Student: What is the target, and where is the site?

Tutor: It is a BON domain-containing protein, possibly just one domain of it. The site spans helix, strand and loop residues.

Student: Here are the sequences, with the nanobody numbered sequentially rather than by an antibody scheme.

Target: MVFKAATFHGTELYLESEQARRSALESAVANALAVAGGIDASDVTVTAAGQEIRLDGSVATLQEVRRATAVAESIRGVRLVRNRIVVG

Starting nanobody: QVQLVESGGGLVQAGGSLRLSCAASGRTSGIWYMGWFRQAPGKEREIVGAIDIGDGDTYYADSVRGRVTISRDYAQNTVYLQMNSLKPEDTAVYYCAASTFYVGRAFTTPEGYDYWGQGTQVTVSS

Modelled complex:
């Protein structure tokens, strides 16, 4: 097991750590959407800004738009979901 | 690119009724929620009620439950807030808000809304 110790450049390490957490949050939400029942999320884009998740793209039905938000909200670390997915 | 204009505010005596209107214009086809908020002097803006445009489900804050009704005119993109049995504590500026994205549990907070009207004053005299 390998872990990175903090360096003497705390600000840079902090920024890299924040980017890693945003990427992990994006990945967690994207993976959850990919395996969730009741939605085809192949055209859904997930973006994180801090603890806010933004969803864009398209799905086939209005129920799937709502399903996408429910799935994203279930992921630990998500404070707010802003869903702009269109039906099309 | 949504504009919201409230109307219908005014002075009313306690026990009276008022109907507020919120007319939406611009790119209204993208609206997911419309909500009514109010703000009394020195207090934070608080939810009064909201409607999910897609399914028509309504929500009302406990402080007004049973006294207010939200309805809509689908043809004119207008949402109404009917307020009955008004009390002096209902005195506030009332704001219409719209969200062009779908939020789950955030629909009761100002953060869930990206367009706001200018507000209309409701004053309830005792």
């Amino acid at each position: 097991m390998v872990f990175k110790a903090a360096t003497f450049h705390g600000t840079e390490l902090y920024l890299e750590s924040e980017q890693a957490r945003r990427s992990a949050l994006e990945s967690a939400v994207a993976n959850a959407l990919a395996v969730a029942g009741g939605i085809d999320a192949s055209d859904v884009t997930v973006t994180a800004a801090g603890q806010e998740i933004r969803l864009d793209g398209s799905v086939a039905t209005l129920q799937e738009v709502r399903r996408a938000t429910a799935v994203a909200e279930s992921i630990r670390g998500v404070r707010l979901v802003r869903n702009r997915i269109v039906v099309g | 690119q949504v504009q919201l204009v409230e109307s219908g505010g005014g002075l009313v005596q306690a026990g009276g009724s008022l109907r507020l209107s919120c007319a939406a214009s611009g790119r209204t086809s993208g609206i997911w929620y419309m909500g009514w908020f109010r703000q009394a002097p020195g207090k934070e803006r608080e939810i009064v009620g909201a409607i999910d445009i897609g399914d028509g489900d309504t929500y009302y804050a406990d402080s007004v439950r049973g006294r207010v009704t939200i309805s809509r005119d689908y043809a004119q993109n207008t949402v109404y807030l009917q307020m009955n049995s008004l009390k002096p504590e209902d005195t506030a500026v009332y704001y219409c808000a719209a969200s062009t994205f779908y939020v789950g549990r955030a629909f009761t907070t100002p953060e869930g809304y990206d367009y706001w009207g200018q507000g209309t004053q409701v004053t309830v005299s005792s």

Tutor: All structures and outcomes here are computed predictions, not measurements. Each mutant is built on and compared with the reference, the best design so far.

Student: The starting nanobody has no reliable pose, so the contacts of its CDR3 residue V103 are unknown. Would V103I improve on it?

Tutor: Yes, a predicted improvement, and it becomes the reference. I103 grazes target E73 and V81. The extra carbon may help seat the loop, though such light contact explains little.

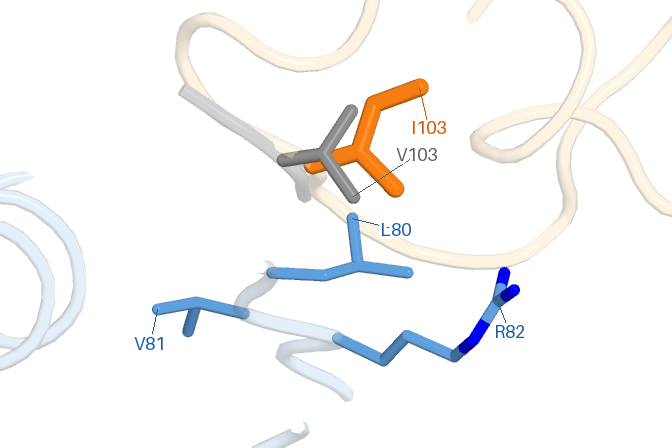
V103I near target L80, V81 and R82, with the old side chain gray, the new one orange and target residues blue. Each close-up shows one of several predicted models, with close polar atoms joined by dashes; the description keeps to bonds found in a majority of the models.

Student: In CDR3, T100 brushes target R84, while G112 brushes target R82 and E111 makes a backbone hydrogen bond to it. Does binding rise with T100D, E111D and G112D?

Tutor: No, predicted binding falls sharply, leaving no dependable pose. Nearby arginines do not guarantee that aspartates fit, though no single mutation can be blamed.

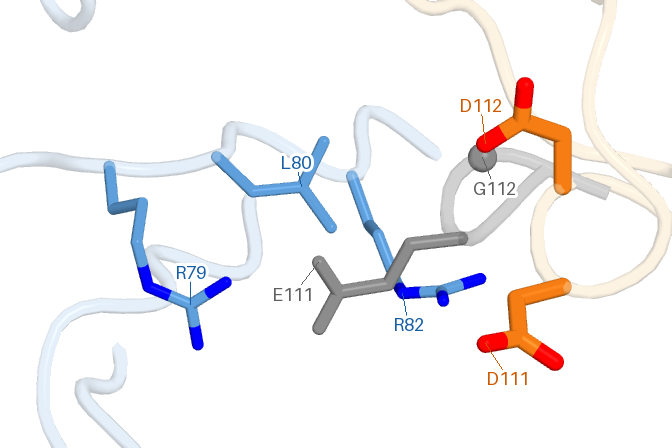
E111D and G112D near target R79, L80 and R82.

Student: T109 in CDR3 makes no lasting contact. How does T109L alter recognition?

Tutor: Predicted recognition worsens greatly, and the pose becomes uncertain. The contacts do not say why.

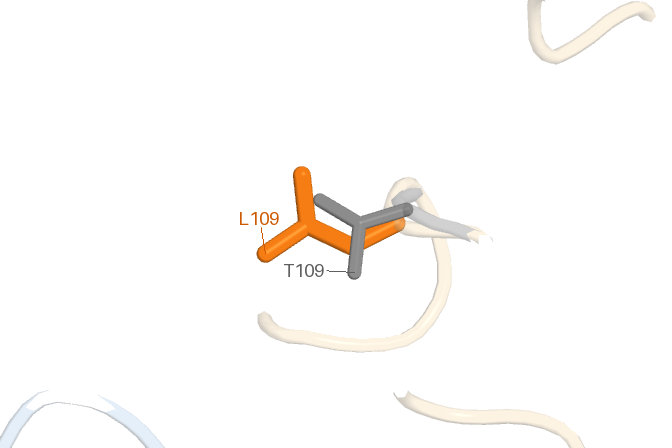
T109L overlaid on the reference pose, with no target residue close enough to draw.

Student: CDR3's Y102 rests against target R66, T69 and N83, pairing backbones with N83. I103 grazes target E73 and V81, and G104 grazes T69 and E73. Which way do Y102T, I103F and G104S shift affinity?

Tutor: Steeply downward in the prediction, with no settled pose. Losing the tyrosine's broad ring is a plausible cause, but its neighbours change too.

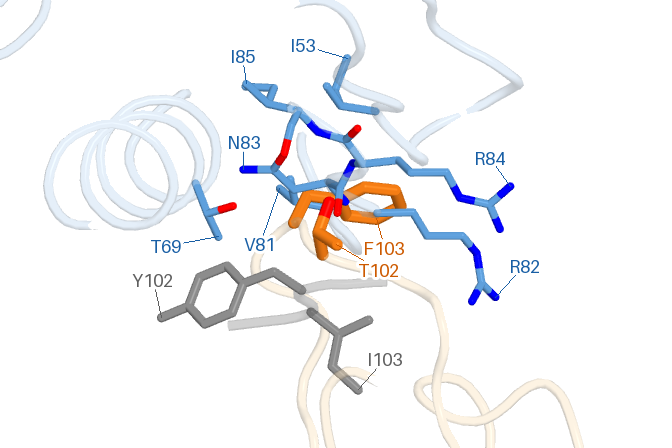
Y102T and I103F overlaid on the reference pose near target T69, V81, R82 and N83.

Student: D52 in CDR2 forms a salt bridge with target R66. Would D52E give a better design?

Tutor: Yes, a large predicted improvement, making this the reference. E52 keeps the same bridge. Glutamate's extra methylene may let it reach the arginine with less strain.

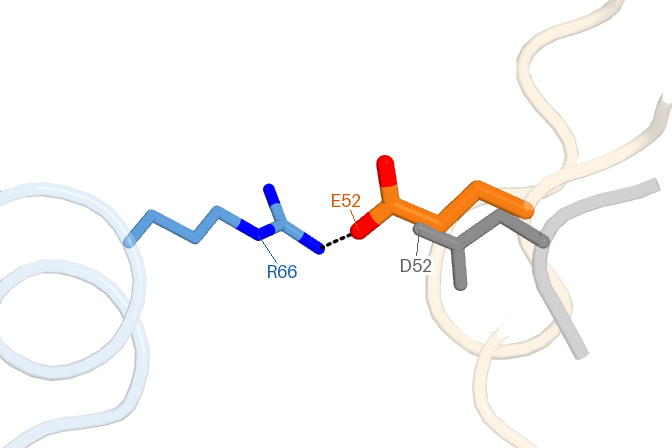
D52E beside target R66.

Student: Y102 still lies against target R66, T69 and N83. Does binding rise with Y102A alone?

Tutor: No, it is predicted to fall heavily, and no convincing pose remains. Alanine can still make backbone hydrogen bonds, so the ring probably supplies packing that holds the loop in place.

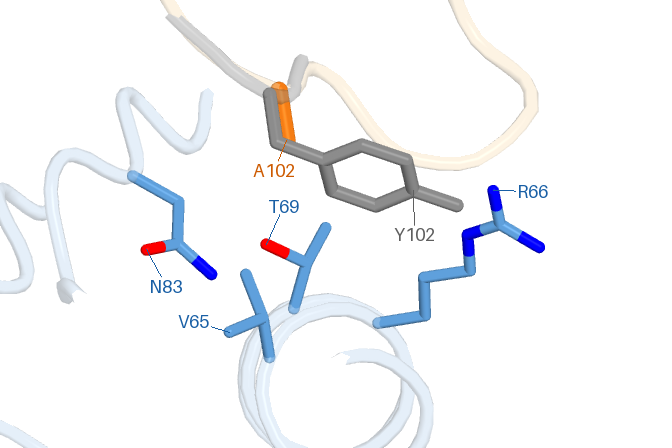
Y102A overlaid on the reference pose near target V65, R66, T69 and N83.

Student: R105 in CDR3 packs against target E73 and hydrogen-bonds with it. What does R105Y do to recognition?

Tutor: Modelled recognition becomes much worse, without a reliable pose. A flexible, positive side chain probably suits this acidic spot better than a rigid, neutral ring.

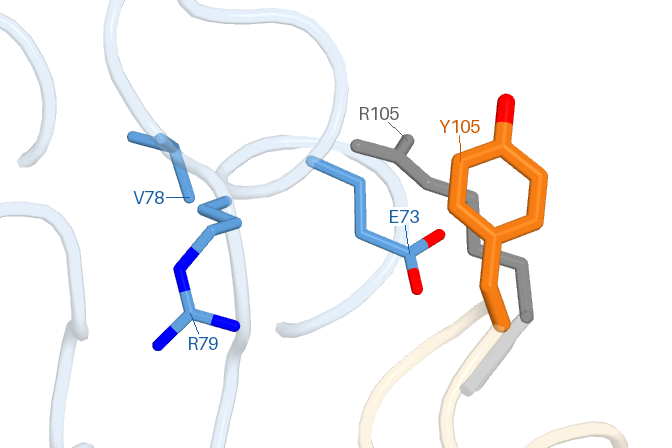
R105Y overlaid on the reference pose near target E73, V78 and R79.

Student: CDR3's F101 packs against target R54, R82, N83 and R84. G104 skims target T69 and E73, and G112 skims R82. Where do F101E, G104K and G112K send affinity?

Tutor: Far downward, by prediction, and the pose is unresolved. Arginines offer flat faces and aliphatic stems to a ring, which glutamate may exploit poorly. The lysines could also crowd the loop or repel target arginines.

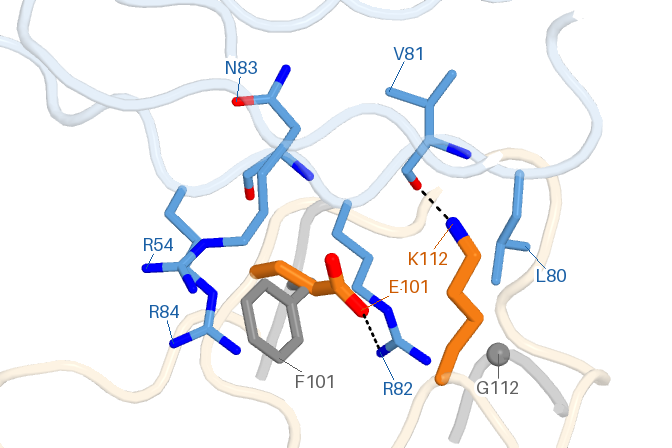
F101E and G112K near target R54, R82, N83 and R84.

Student: A106 in CDR3 just reaches target E73 and L80. Would A106I be an upgrade?

Tutor: No, a major predicted setback, with no trustworthy pose. There may be too little room for a branched side chain.

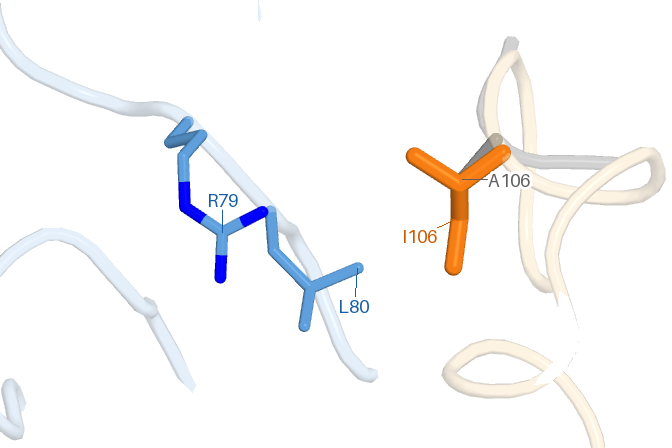
A106I near target R79 and L80.

Student: A106 has those same light contacts, and T109 has no steady partner. Does binding rise with A106G and T109L together?

Tutor: Yes, predicted binding rises, and both enter the reference. G106 keeps the light contacts, while L109 packs against target R79.

Student: Why does the leucine behave differently now?

Tutor: Glycine may let the loop adjust around it. But E52 has also arrived since T109L was tried alone, and A106G is never tested by itself, so the credit stays open.

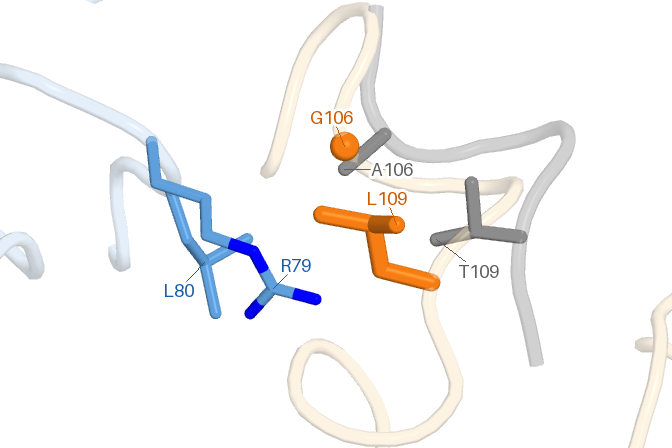
A106G and T109L near target R79 and L80.

Student: E52 and E111 now form salt bridges with target R66 and R79 respectively, and F101 keeps its packing. How do E52Q, F101Y and E111Y affect recognition?

Tutor: It worsens markedly in the model. Q52 only grazes R66, Y101 loses target R54, and L109 leaves R79. Y111 packs against target L80 and makes a backbone hydrogen bond to R82, but both salt bridges are gone. Removing those charges is a likely cost, though it is not isolated.

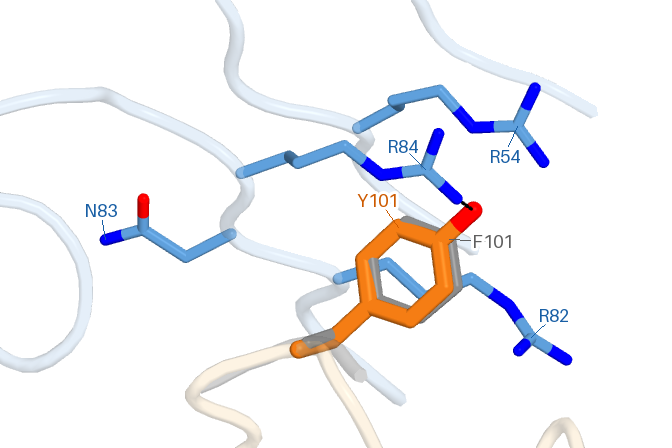
F101Y near target R54, R82, N83 and R84.

Student: F101 lies among those target arginines, I103 brushes target T69, E73, V81 and R82, and G106 brushes E73 and L80. Which way do F101K, I103L and G106S move affinity?

Tutor: Predicted affinity drops a long way, and the pose becomes uncertain. Lysine among arginines invites repulsion, though the other mutations may also disturb the loop.

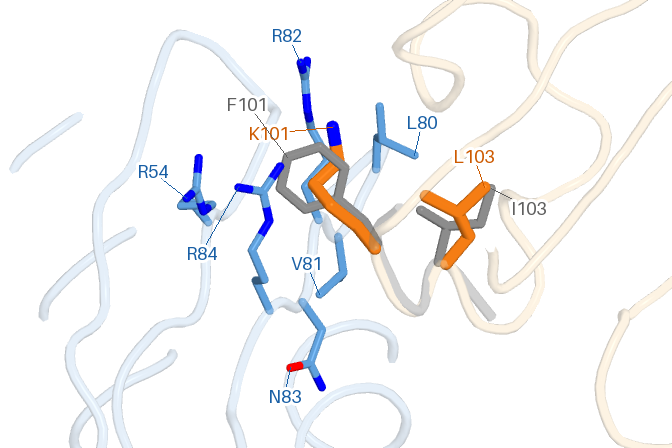
F101K and I103L overlaid on the reference pose near target R54, V81, R82 and R84.

Student: The nanobody's G54 in CDR2, and S99 and T108 in CDR3, have no steady contacts. Would G54I, S99T and T108G improve the design?

Tutor: Yes, a predicted improvement, and all three are carried forward. I54 grazes target L62, while T99 and G108 still lack partners. Elsewhere, D55 gains a salt bridge with target R66, D114 gains one with target R82, and G112 makes a backbone hydrogen bond to R82. The mutations may act indirectly by reshaping the loops, but their shares cannot be separated.

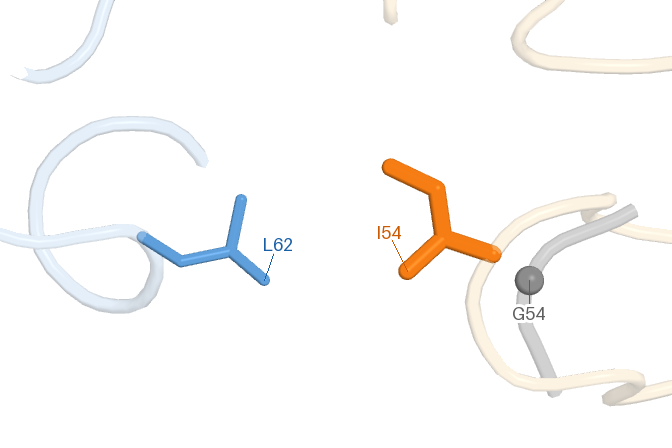
G54I beside target L62.

Student: I103 now packs against target R82. Does binding rise with I103T?

Tutor: No, computed binding falls substantially. T103 hydrogen-bonds to the backbone of target V81, but F101 loses its packing with target R54, N83 and R84. Isoleucine's nonpolar bulk may help position that ring, and the new bond does not appear to compensate.

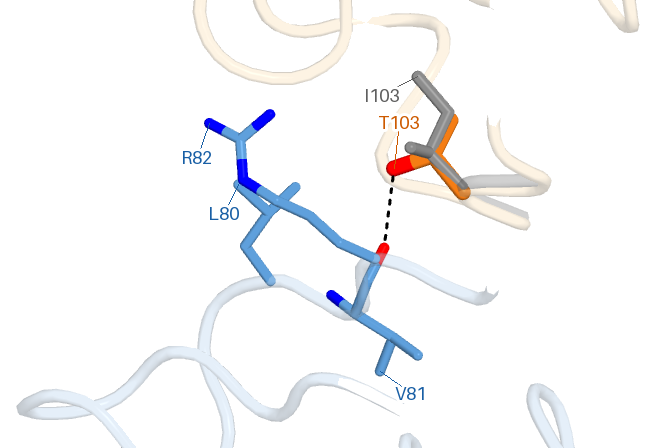
I103T near target L80, V81 and R82.

Student: In CDR2, the nanobody's I53 has no steady contact and its I54 grazes target L62, while I103 rests on target R82. How do I53L, I54G and I103V change recognition?

Tutor: Predicted recognition is far poorer. L53 and G54 have no steady partners, and V103 packs against target L80 instead. D55's bridge to target R66 and G112's bond to R82 disappear. Two mutations reverse earlier accepted ones, which may undo the loops' fit, but the cause is not isolated.

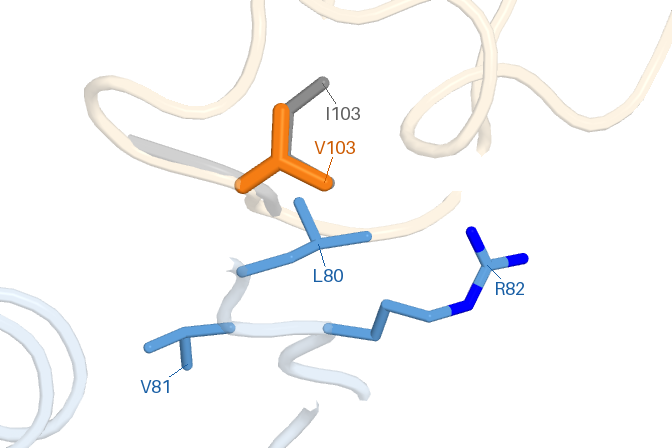
I103V near target L80, V81 and R82.

Student: F101 has its usual partners, R105 now also forms a salt bridge with target E73, and Y113 in CDR3 brushes target R82. Where do F101Y, R105T and Y113H take affinity?

Tutor: Strongly downward in the prediction. Y101 retains only target R82 and R84. T105 hydrogen-bonds to E73 but cannot form a salt bridge, and H113 has no steady contact. I103 and G112 also lose their hold on R82, and L109 its packing with target L80. Both the lost charge and the altered ring could contribute.

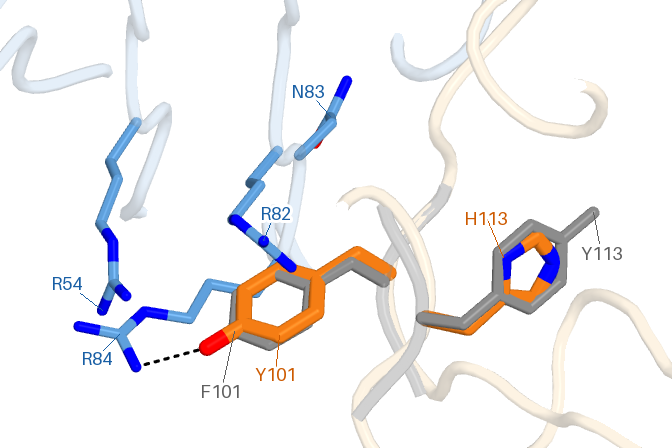
F101Y and Y113H near target R54, R82, N83 and R84.

Student: With I103 against target R82, would I103Y beat the reference?

Tutor: No, a large predicted setback. Y103 packs against target L80 and R82 and hydrogen-bonds to R82, but L109 loses target R79 and L80, and G112 loses its bond to R82. The larger ring seems to gain contacts at its neighbours' expense.

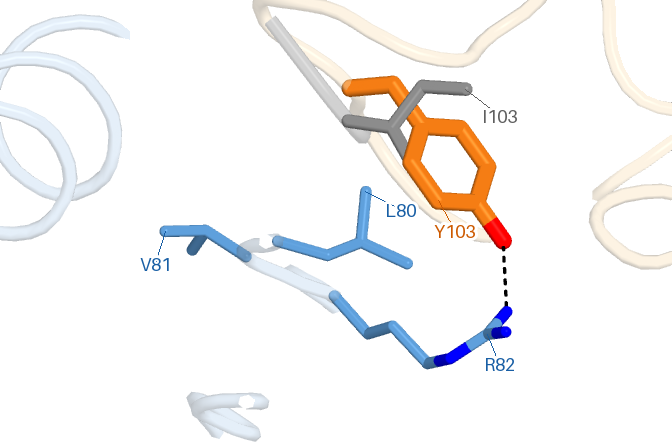
I103Y near target L80, V81 and R82.

Student: D114 in CDR3 forms a salt bridge with target R82. Does binding rise with D114E?

Tutor: No, predicted binding stays about flat, so the reference keeps D114. E114 has no steady contact, and I103's packing and G112's bond to R82 also go. The contacts do not explain the tolerance, but it suggests this bridge is dispensable.

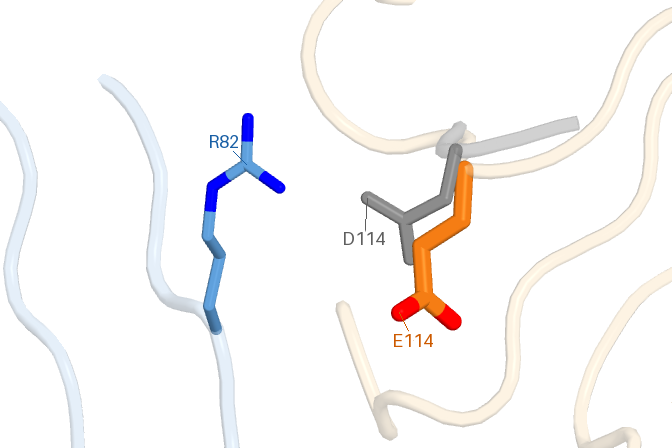
D114E beside target R82.

Student: Which design is best overall?

Tutor: The one carrying D52E, G54I, S99T, V103I, A106G, T108G and T109L. It is predicted to be far better than the start, with a confidently modelled interface.

Final nanobody: QVQLVESGGGLVQAGGSLRLSCAASGRTSGIWYMGWFRQAPGKEREIVGAIEIIDGDTYYADSVRGRVTISRDYAQNTVYLQMNSLKPEDTAVYYCAATTFYIGRGFGLPEGYDYWGQGTQVTVSS

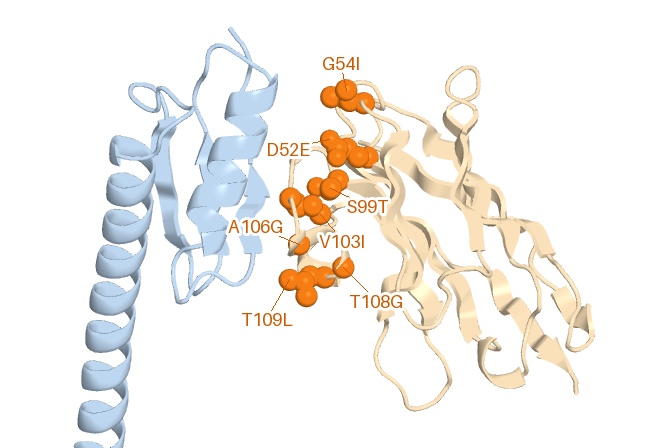
The whole final complex, with the target pale blue, the binder pale orange and side chains that differ from the start as orange spheres.

Student: What does this target want from a binder?

Tutor: The predictions favor a CDR3 that lays rings against an arginine-rich surface. F101 covers target R54, R82, N83 and R84, while Y102 packs against target R66, T69 and N83 and pairs backbones with N83. Isoleucine suits position 103, against target R82. L109 covers target R79 and L80, and CDR1's W32 packs against target L62.

Around that packing, they favor well-placed charges: E52 and D55 for target R66, E111 for target R79, and R105 for target E73. The backbones of E111 and G112 bond to target R82, while D114's bridge there seems optional.

They disfavor removing the ring at 102, replacing R105 with tyrosine, adding bulk at 106, and putting threonine or tyrosine at 103. Changing F101 or neutralising the acids at 52 and 111 also looks risky, though that evidence comes only from combined mutations. A new contact is a poor trade when it appears to unseat the neighbours.